# Mutating a nanobody against snaclec jerdonibitin subunit alpha

Target, snaclec jerdonibitin subunit alpha: DCPFDWSSFRQYCYRVFKQLKTWEDAERFCSEQVKGARLVSIESYREAVFVAQLLSENIKATKSHVWIGLSVENKGQQCSSKWSDGSSVSYENLVKPFSKKCFVLKKESEFHKWFNVYCGQQHLFMCKFLRPR

Starting nanobody, numbered sequentially along the chain: QLQLQESGPGLVKPSETLSLTCTVSGGSVENLIDIWSWIRQPPGKGLEWIGHINPPVGPNYNPSLENRVTISVDTSKNQFSLKLSSVTAADTAVYYCARARLRRGGGISPPYRGQGTLVTVSS

Predicted structure:
């Protein structure tokens, strides 16, 4: 059973929030709404379809972008110890395309594609939490 | 358990297109948090990242190769592929496909790598 203003999909509850926040502030806001809530993670095609539908129903403005719960941080990251024998270029190149570190969904892709953006930008967001037993 | 198997011709003539396929079992190329990569290792040299694809983000290529590289996914066969055009002897290498995973809270997991396949570019 999801709370009144939250939508259900499988074992999770989801809610769109229309306040503009940075990624970090949005993540914190989610955790303050319901224990265990975080910015939405999207791991399967069926979940992606559900999220896209929910966003389309809730967001009409074409310029509104929505944070997802994915960030790629470069915290003390080693050069690829599993790939390289003394060369780290291949691992660094794996991470460089995500240099802005955070991701949004955009209405122009019907909320299906993930766009790499700077985490300090302010966007709408969706929270997700595991349904209480 | 995830298994990655590279396949394709072991010999390619100069100026032609090198074409390789990675068959995925124990996993799905449609998984949205996975990054499907091609890397190569010329004889006696270090690993070189060629490029990768993550379905919702799309492909990204090594700038030094991007004019010659295409990486694509075939969901019906659970495969992803590499095409490298206009090859020369410098493209002789062991080619590997790999899976990395985007992690919540930061980073990209270390790649799980296939066994590799040698491609020789020679007349």
């Amino acid at each position: 059973d999801c709370p009144f203003d939250w939508s259900s999909f499988r074992q999770y509850c989801y809610r769109v929030f229309k306040q503009l926040k940075t990624w970090e502030d949005a993540e914190r806001f989610c955790s303050e709404q319901v224990k265990g809530a975080r910015l939405v993670s999207i791991e399967s095609y069926r979940e992606a379809v559900f999220v896209a539908q929910l966003l389309s129903e809730n967001i009409k403005a074409t310029k509104s972008h929505v944070w997802i719960g994915l960030s790629v941080e470069n915290k003390g990251q080693q050069c690829s110890s599993k790939w390289s024998d003394g060369s780290s270029v291949s691992y660094e190149n794996l991470v460089k395309p995500f240099s802005k570190k955070c991701f949004v969904l955009k209405k122009e892709s019907e909320f299906h594609k993930w766009f790499n953006v700077y985490c300090g930008q302010q966007h709408l967001f969706m929270c997700k939490f595991l349904r209480p037993r | 358990q995830l298994q990655l198997q590279e396949s394709g011709p072991g010999l390619v003539k100069p100026s032609e297109t090198l074409s390789l396929t990675c068959t995925v079992s124990g996993g799905s190329v449609e998984n949205l948090i996975d990054i499907w990569s091609w890397i190569r290792q010329p004889p006696g040299k270090g690993l070189e990242w060629i490029g990768h694809i993550n379905p919702p983000v799309g492909p990204n290529y090594n700038p030094s190769l991007e004019n010659r590289v295409t990486i694509s996914v075939d969901t019906s066969k659970n495969q992803f592929s590499l095409k490298l055009s206009s090859v020369t002897a410098a493209d002789t290498a062991v080619y590997y496909c790999a899976r990395a995973r985007l992690r919540r809270g930061g980073g990209i997991s270390p790649p799980y790598r296939g066994q590799g396949t040698l491609v020789t570019v020679s007349s």

All structures and binding outcomes were computed, not measured.

## 1. Positions 57, 102, 106 and 110

The first candidate changed valine 57 to threonine, leucine 102 to tyrosine, glycine 106 to alanine and proline 110 to tryptophan. Val57 and Leu102 had rested on target Phe98, Gly106 had hydrogen-bonded to target Ser71, and Pro110 had made little contact.

Versus the starting design, this was predicted to be a far weaker binder, so the start remained the working design. No reliable complex emerged, leaving the cause unknown.

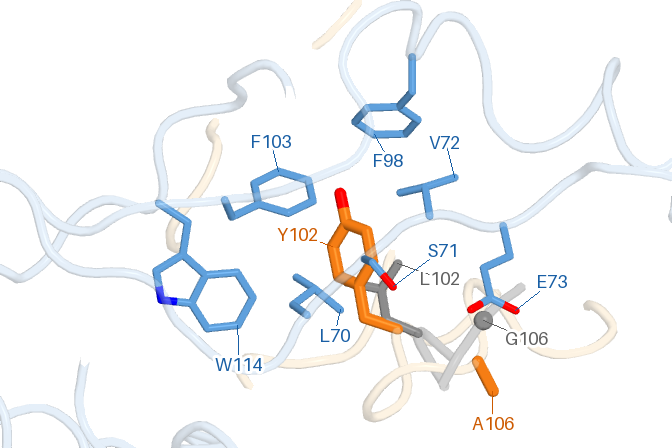
Leucine 102 to tyrosine and glycine 106 to alanine (old side chains gray, new orange) near target Leu70, Ser71 and Phe98 (blue). Here and below, any dashes link polar atoms that lie close in one sampled model; only those that persist from model to model count as bonds in the text.

## 2. Positions 31, 33, 54 and 104

The mutations were asparagine 31 to arginine, isoleucine 33 to arginine, asparagine 54 to leucine and arginine 104 to histidine. Asn31 and Ile33 had lain by target Glu43, and Asn54 had grazed target Trp114. Arg104 had paired with target Glu27 but sat near the positive target Arg38.

With all four present, the binder's hold was expected to tighten, and they were kept. Both new arginines formed salt bridges with target Glu43, Leu54 covered target Phe98 and Trp114, and His104 retained hydrogen bonds to the target backbone. Better charge matching and nonpolar packing may both have helped.

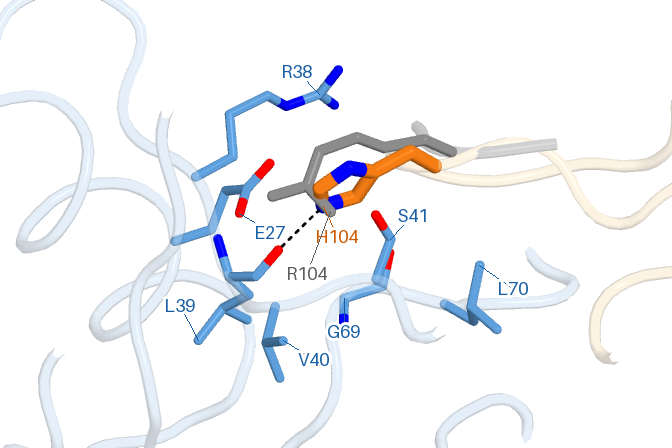
Arginine 104 to histidine near target Glu27, Arg38 and Gly69.

## 3. Position 32

The only mutation was leucine 32 to glycine, in CDR1. Leu32 had nestled against target Glu43, Ser44 and Trp114, with a backbone hydrogen bond to Glu43.

Glycine appeared highly detrimental to predicted binding and was discarded. It only brushed target Ile42 and Trp114. Removing the side chain probably cost packing and left the loop more flexible.

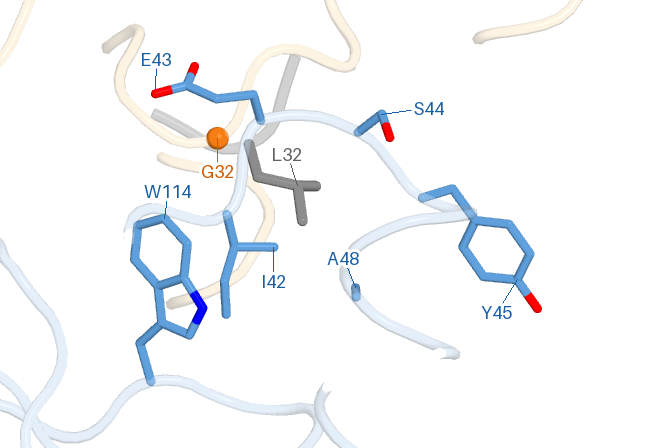
Leucine 32 to glycine near target Glu43, Ser44 and Trp114.

## 4. Positions 35, 106, 108 and 110

This candidate combined isoleucine 35 to tryptophan, glycine 106 to arginine, isoleucine 108 to phenylalanine and proline 110 to leucine. Only Ile108 had made substantial contact, with target Tyr91 and Val95.

The computed consequence was worse binding, so the working design stood. Trp35 and Phe108 reached target Phe98, and Leu110 met target Ser81 and Lys82. However, binder Arg33, Leu54 and Gly107 each lost a contact, suggesting that the added bulk displaced neighbours.

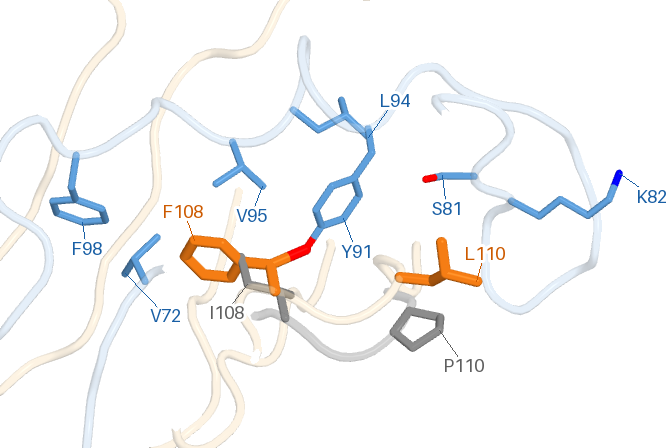
Isoleucine 108 to phenylalanine and proline 110 to leucine near target Lys82, Tyr91 and Phe98.

## 5. Positions 32, 103 and 104

Next came leucine 32 to lysine, arginine 103 to lysine and histidine 104 to alanine. Leu32 had leaned on target Trp114, Arg103 had skimmed target Leu70, and His104 had hydrogen-bonded to the backbone of target Leu39 and Gly69.

The prediction classed this mutant as strongly affinity-reducing, and it was dropped. Lys32 still packed but lost its backbone bond to target Glu43, while Ala104 lost both of histidine's bonds. Either loss could have mattered.

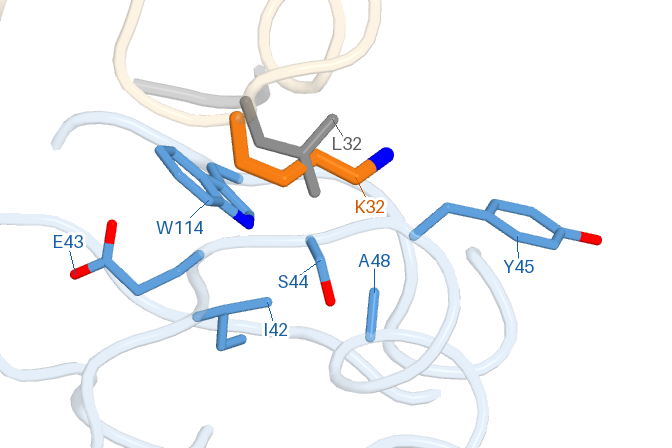
Leucine 32 to lysine near target Ile42, Glu43 and Trp114.

## 6. Positions 30, 57 and 111

The mutations were glutamate 30 to asparagine, valine 57 to alanine and proline 111 to aspartate. Glu30 had grazed target Tyr45. Val57 had touched target Phe98, Phe103 and Trp114, and Pro111 had lain against target Trp83, Val89 and Tyr91.

Versus the working design, this was modelled as the weaker binder and set aside. Asn30 hydrogen-bonded to target Tyr45, but Ala57 reached only target Trp114, and Asp111 only bonded to target Ser84. Thinner packing on two aromatic patches probably outweighed the polar gains.

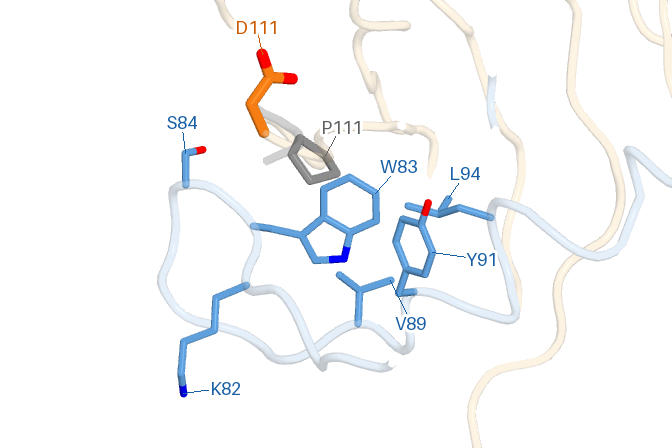
Proline 111 to aspartate near target Trp83, Ser84 and Tyr91.

## 7. Positions 35, 105 and 111

This candidate changed isoleucine 35 to leucine, glycine 105 to arginine and proline 111 to alanine. Ile35 and Gly105 had scarcely reached the target, whereas Pro111 had covered target Trp83, Val89 and Tyr91.

Provided all three were present, the hold was predicted to tighten, and they joined the working design. Leu35 settled on target Phe98, while Arg105 lay against target Trp23 and formed salt bridges with target Glu24 and Glu27. Ala111 kept only target Trp83. The new contacts plausibly outweighed the lost ones, although no mutation was tested alone.

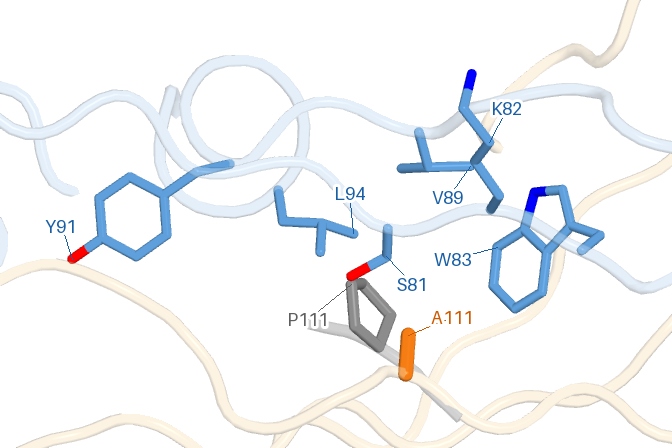
Proline 111 to alanine near target Trp83, Val89 and Tyr91.

## 8. Positions 32, 105 and 108

The mutations were leucine 32 to asparagine, arginine 105 to phenylalanine and isoleucine 108 to threonine. Leu32 had touched target Glu43, Ser44 and Trp114, Arg105 had paired with two target glutamates, and Ile108 had rested on target Tyr91.

The combination appeared very damaging to modelled binding and was rejected. Asn32 made hydrogen bonds but packed only against target Trp114, Phe105 could form no salt bridges, and Thr108 stayed on target Tyr91. Reduced nonpolar burial and lost charge pairing were both possible causes.

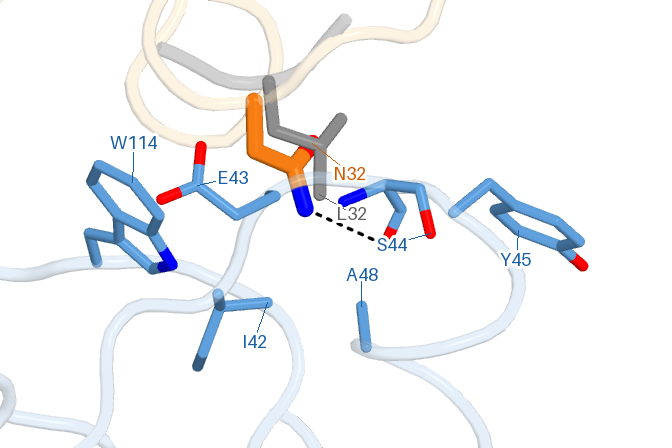
Leucine 32 to asparagine near target Glu43, Ser44 and Trp114.

## 9. Positions 32, 54 and 107

Next were leucine 32 to methionine, leucine 54 to phenylalanine and glycine 107 to tyrosine. Both leucines had touched target Trp114, and the Gly107 backbone had hydrogen-bonded to target Tyr91.

For this set, predicted binding worsened, and nothing was carried forward. Met32 and Phe54 kept their predecessors' partners, while Tyr107 traded the hydrogen bond for contact with target Gln77. CDR3 may have needed glycine's flexibility, though the other mutations could also have contributed.

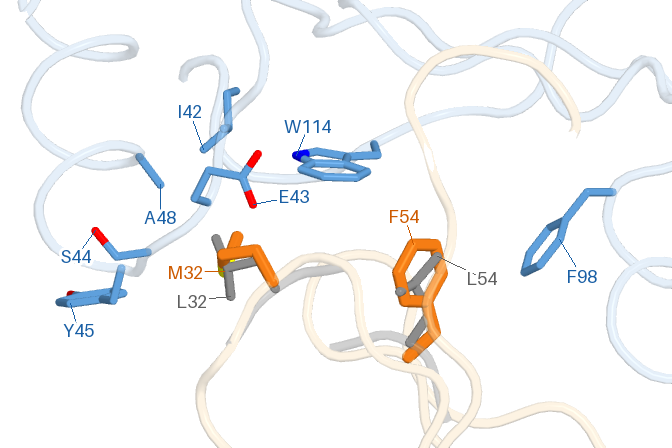
Leucine 32 to methionine and leucine 54 to phenylalanine near target Glu43, Phe98 and Trp114.

## 10. Position 100

The single mutation was alanine 100 to aspartate, in CDR3. Ala100 had just reached target Leu94.

The mutant was computed to be roughly affinity-neutral and was not adopted. Asp100 packed against that leucine. Elsewhere, the framework gained contacts with target residues 87 to 89, while the binder lost some packing on target Trp83 and a salt bridge to target Asp85. Gains and losses may have cancelled.

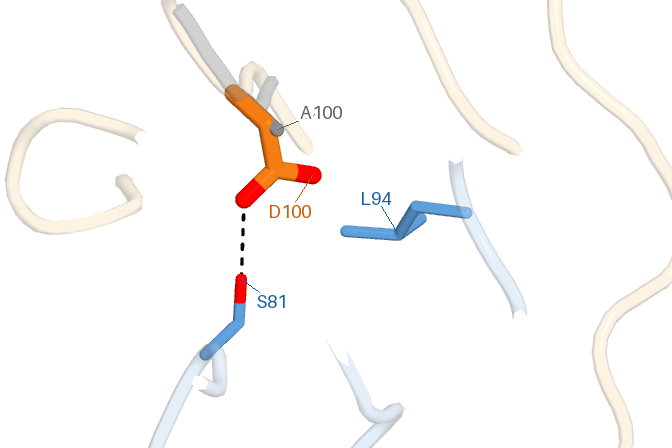
Alanine 100 to aspartate near target Ser81 and Leu94.

## 11. Positions 60, 108 and 112

This candidate combined asparagine 60 to tryptophan, isoleucine 108 to serine and tyrosine 112 to leucine. Asn60 had rested on target Pro97 and Ile108 on target Tyr91, while Tyr112 had grazed target Trp83.

Against the working design, it was expected to be a much weaker binder and was discarded. Trp60 added contact with target Phe98, but Ser108 hardly reached target Tyr91, and binder Arg33 lost its bond to target Gly69. Lost nonpolar support for CDR3 was one plausible cause, and crowding by tryptophan another.

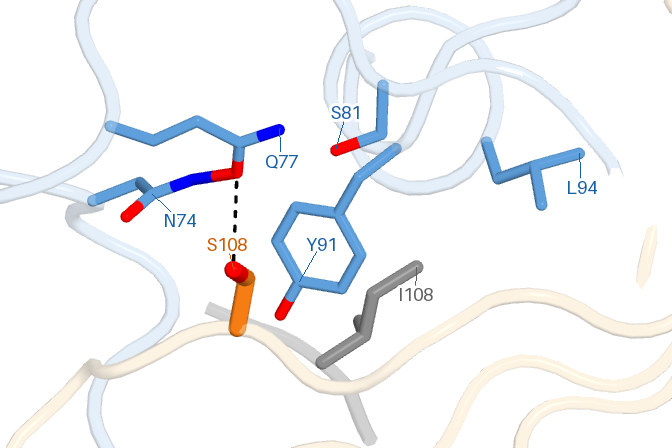
Isoleucine 108 to serine near target Tyr91 and Leu94.

## 12. Positions 108, 110 and 111

The mutations were isoleucine 108 to asparagine, proline 110 to leucine and alanine 111 to lysine. Ile108 had touched target Tyr91 and Ala111 target Trp83, while Pro110 had lacked a regular partner.

With these present, the modelled hold loosened, so the working design stayed. Lys111 kept target Trp83 and added a backbone bond to target Ser84, but neither Asn108 nor Leu110 made lasting contact. Suspicion again fell on the missing isoleucine.

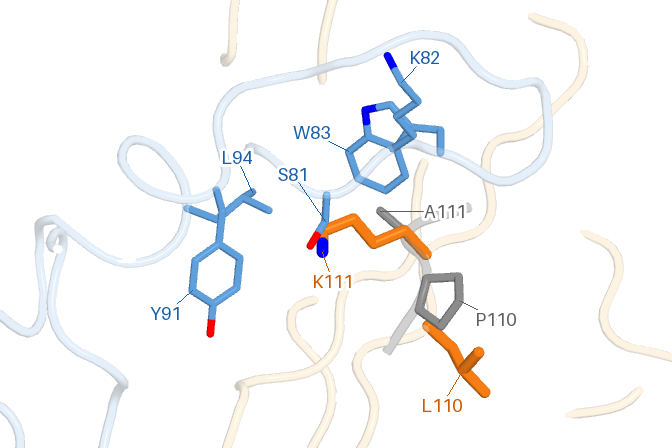
Alanine 111 to lysine and proline 110 to leucine near target Lys82, Trp83 and Tyr91.

## 13. Position 100

This candidate changed only alanine 100 to tyrosine. The alanine's methyl group had made glancing contact with target Leu94.

Tyrosine appeared beneficial to predicted binding and entered the working design. It lay against both target Ser81 and Leu94. The shifts elsewhere matched those seen with aspartate, so the advantage probably came from a larger, uncharged ring filling the space.

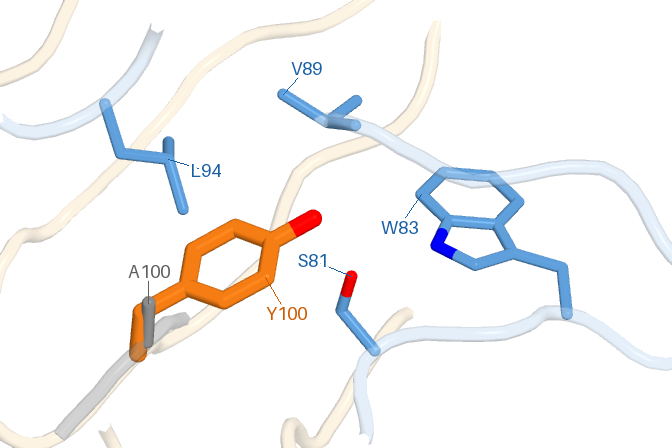
Alanine 100 to tyrosine near target Ser81, Trp83 and Leu94.

## 14. Positions 32, 35 and 104

The mutations were leucine 32 to methionine, leucine 35 to valine and histidine 104 to tyrosine. Leu32 had bonded through its backbone to target Glu43, and Leu35 had touched target Phe98. His104 had hydrogen-bonded to target Glu27, Gly69 and Ser71.

Here computed binding worsened greatly, and the candidate was dropped. Val35 kept its partner, but Met32 lost the backbone bond, and Tyr104 exchanged histidine's bonds for one to the backbone of target Ile42. The larger ring probably fitted histidine's site poorly, though its effect was not isolated.

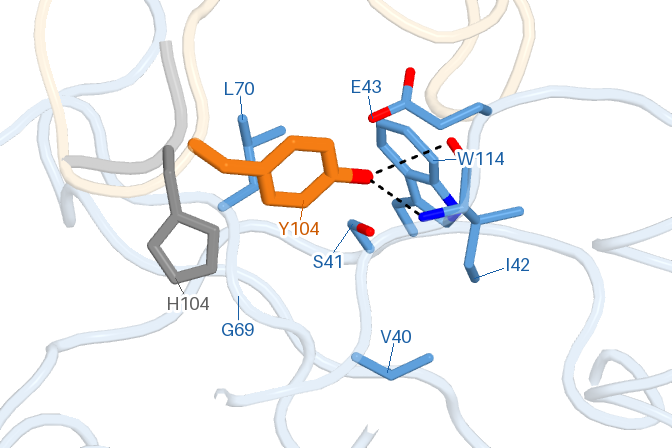
Histidine 104 to tyrosine near target Ser41, Ile42 and Gly69.

## 15. Position 105

The mutation was arginine 105 to glutamine. In the working design, Arg105 had lain on target Trp23 and paired with target Glu24, close to the positive target Lys75.

The prediction classed it as about affinity-neutral, and arginine stayed. Gln105 kept only the tryptophan contact. The salt bridge may have been worth little, or been offset by repulsion from the lysine.

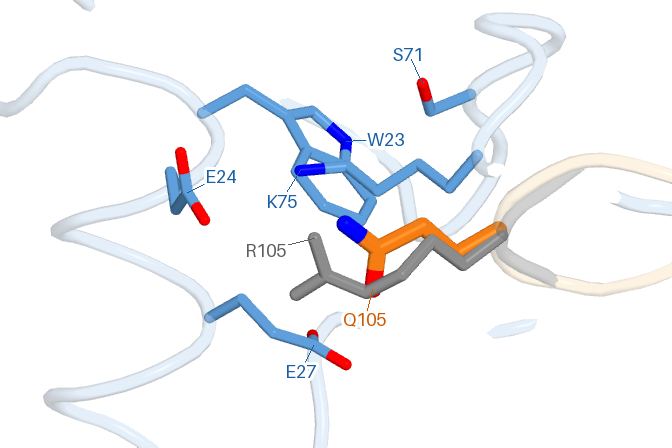
Arginine 105 to glutamine near target Trp23, Glu24 and Lys75.

## 16. Position 103

This candidate changed arginine 103 to methionine. Arg103 had only skimmed target Leu70 and Ser71.

Versus the working design, it was predicted to bind about equally well and was not adopted. Met103 touched the same residues just as lightly, suggesting that this side chain contributed little.

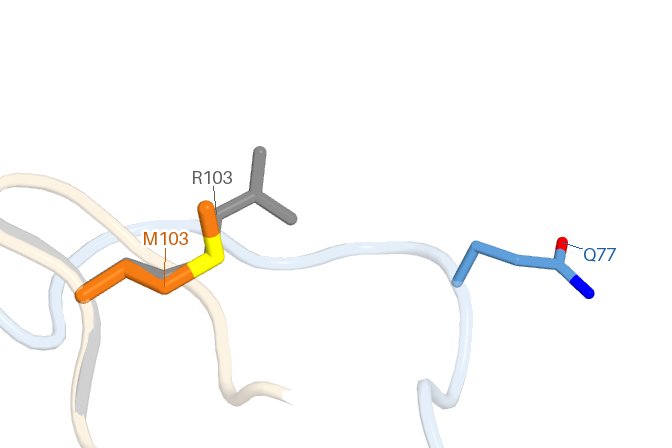
Arginine 103 to methionine near target Gln77.

## What the predictions favored

The best design was candidate 13, which also carried the mutations of candidates 2 and 7 and was predicted to bind far better than the start.

Final sequence: QLQLQESGPGLVKPSETLSLTCTVSGGSVERLRDLWSWIRQPPGKGLEWIGHILPPVGPNYNPSLENRVTISVDTSKNQFSLKLSSVTAADTAVYYCARYRLRHRGGISPAYRGQGTLVTVSS

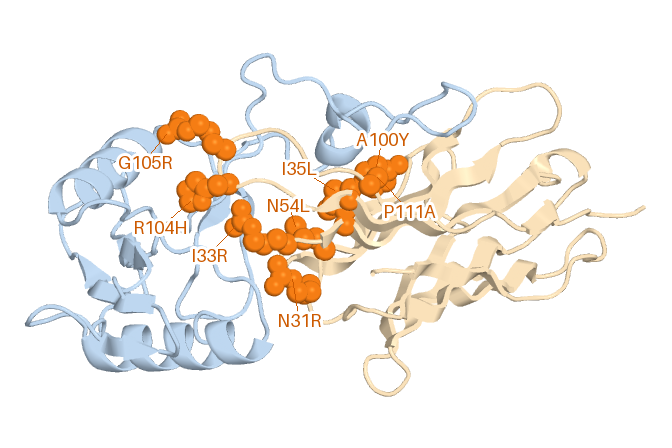
The final complex, with the target pale blue, the binder pale orange and side chains that differ from the start as orange spheres.

The predictions favored nonpolar side chains against the target's aromatic residues: binder Leu32, Leu54 and Val57 around target Trp114, Leu35 on target Phe98, Ile108 on target Tyr91, and framework Ile39 and Leu47 on target Trp83. Single mutations gave the clearest evidence, supporting leucine over glycine at 32 and tyrosine over alanine or aspartate at 100.

At the polar sites, they favored binder Arg31 and Arg33 beside target Glu43, and a compact, hydrogen-bonding His104 beside target Arg38, although these arrived together. Binder position 105 accepted glutamine, and 103 accepted methionine.

The predictions argued against replacing binder Leu32, His104 or Ile108, or enlarging Gly106 and Gly107, whose backbones bonded to the target. Every candidate that did so fared worse, though nearly all carried other mutations too. New contacts were no guarantee of better predicted binding when established packing or backbone hydrogen bonds were lost.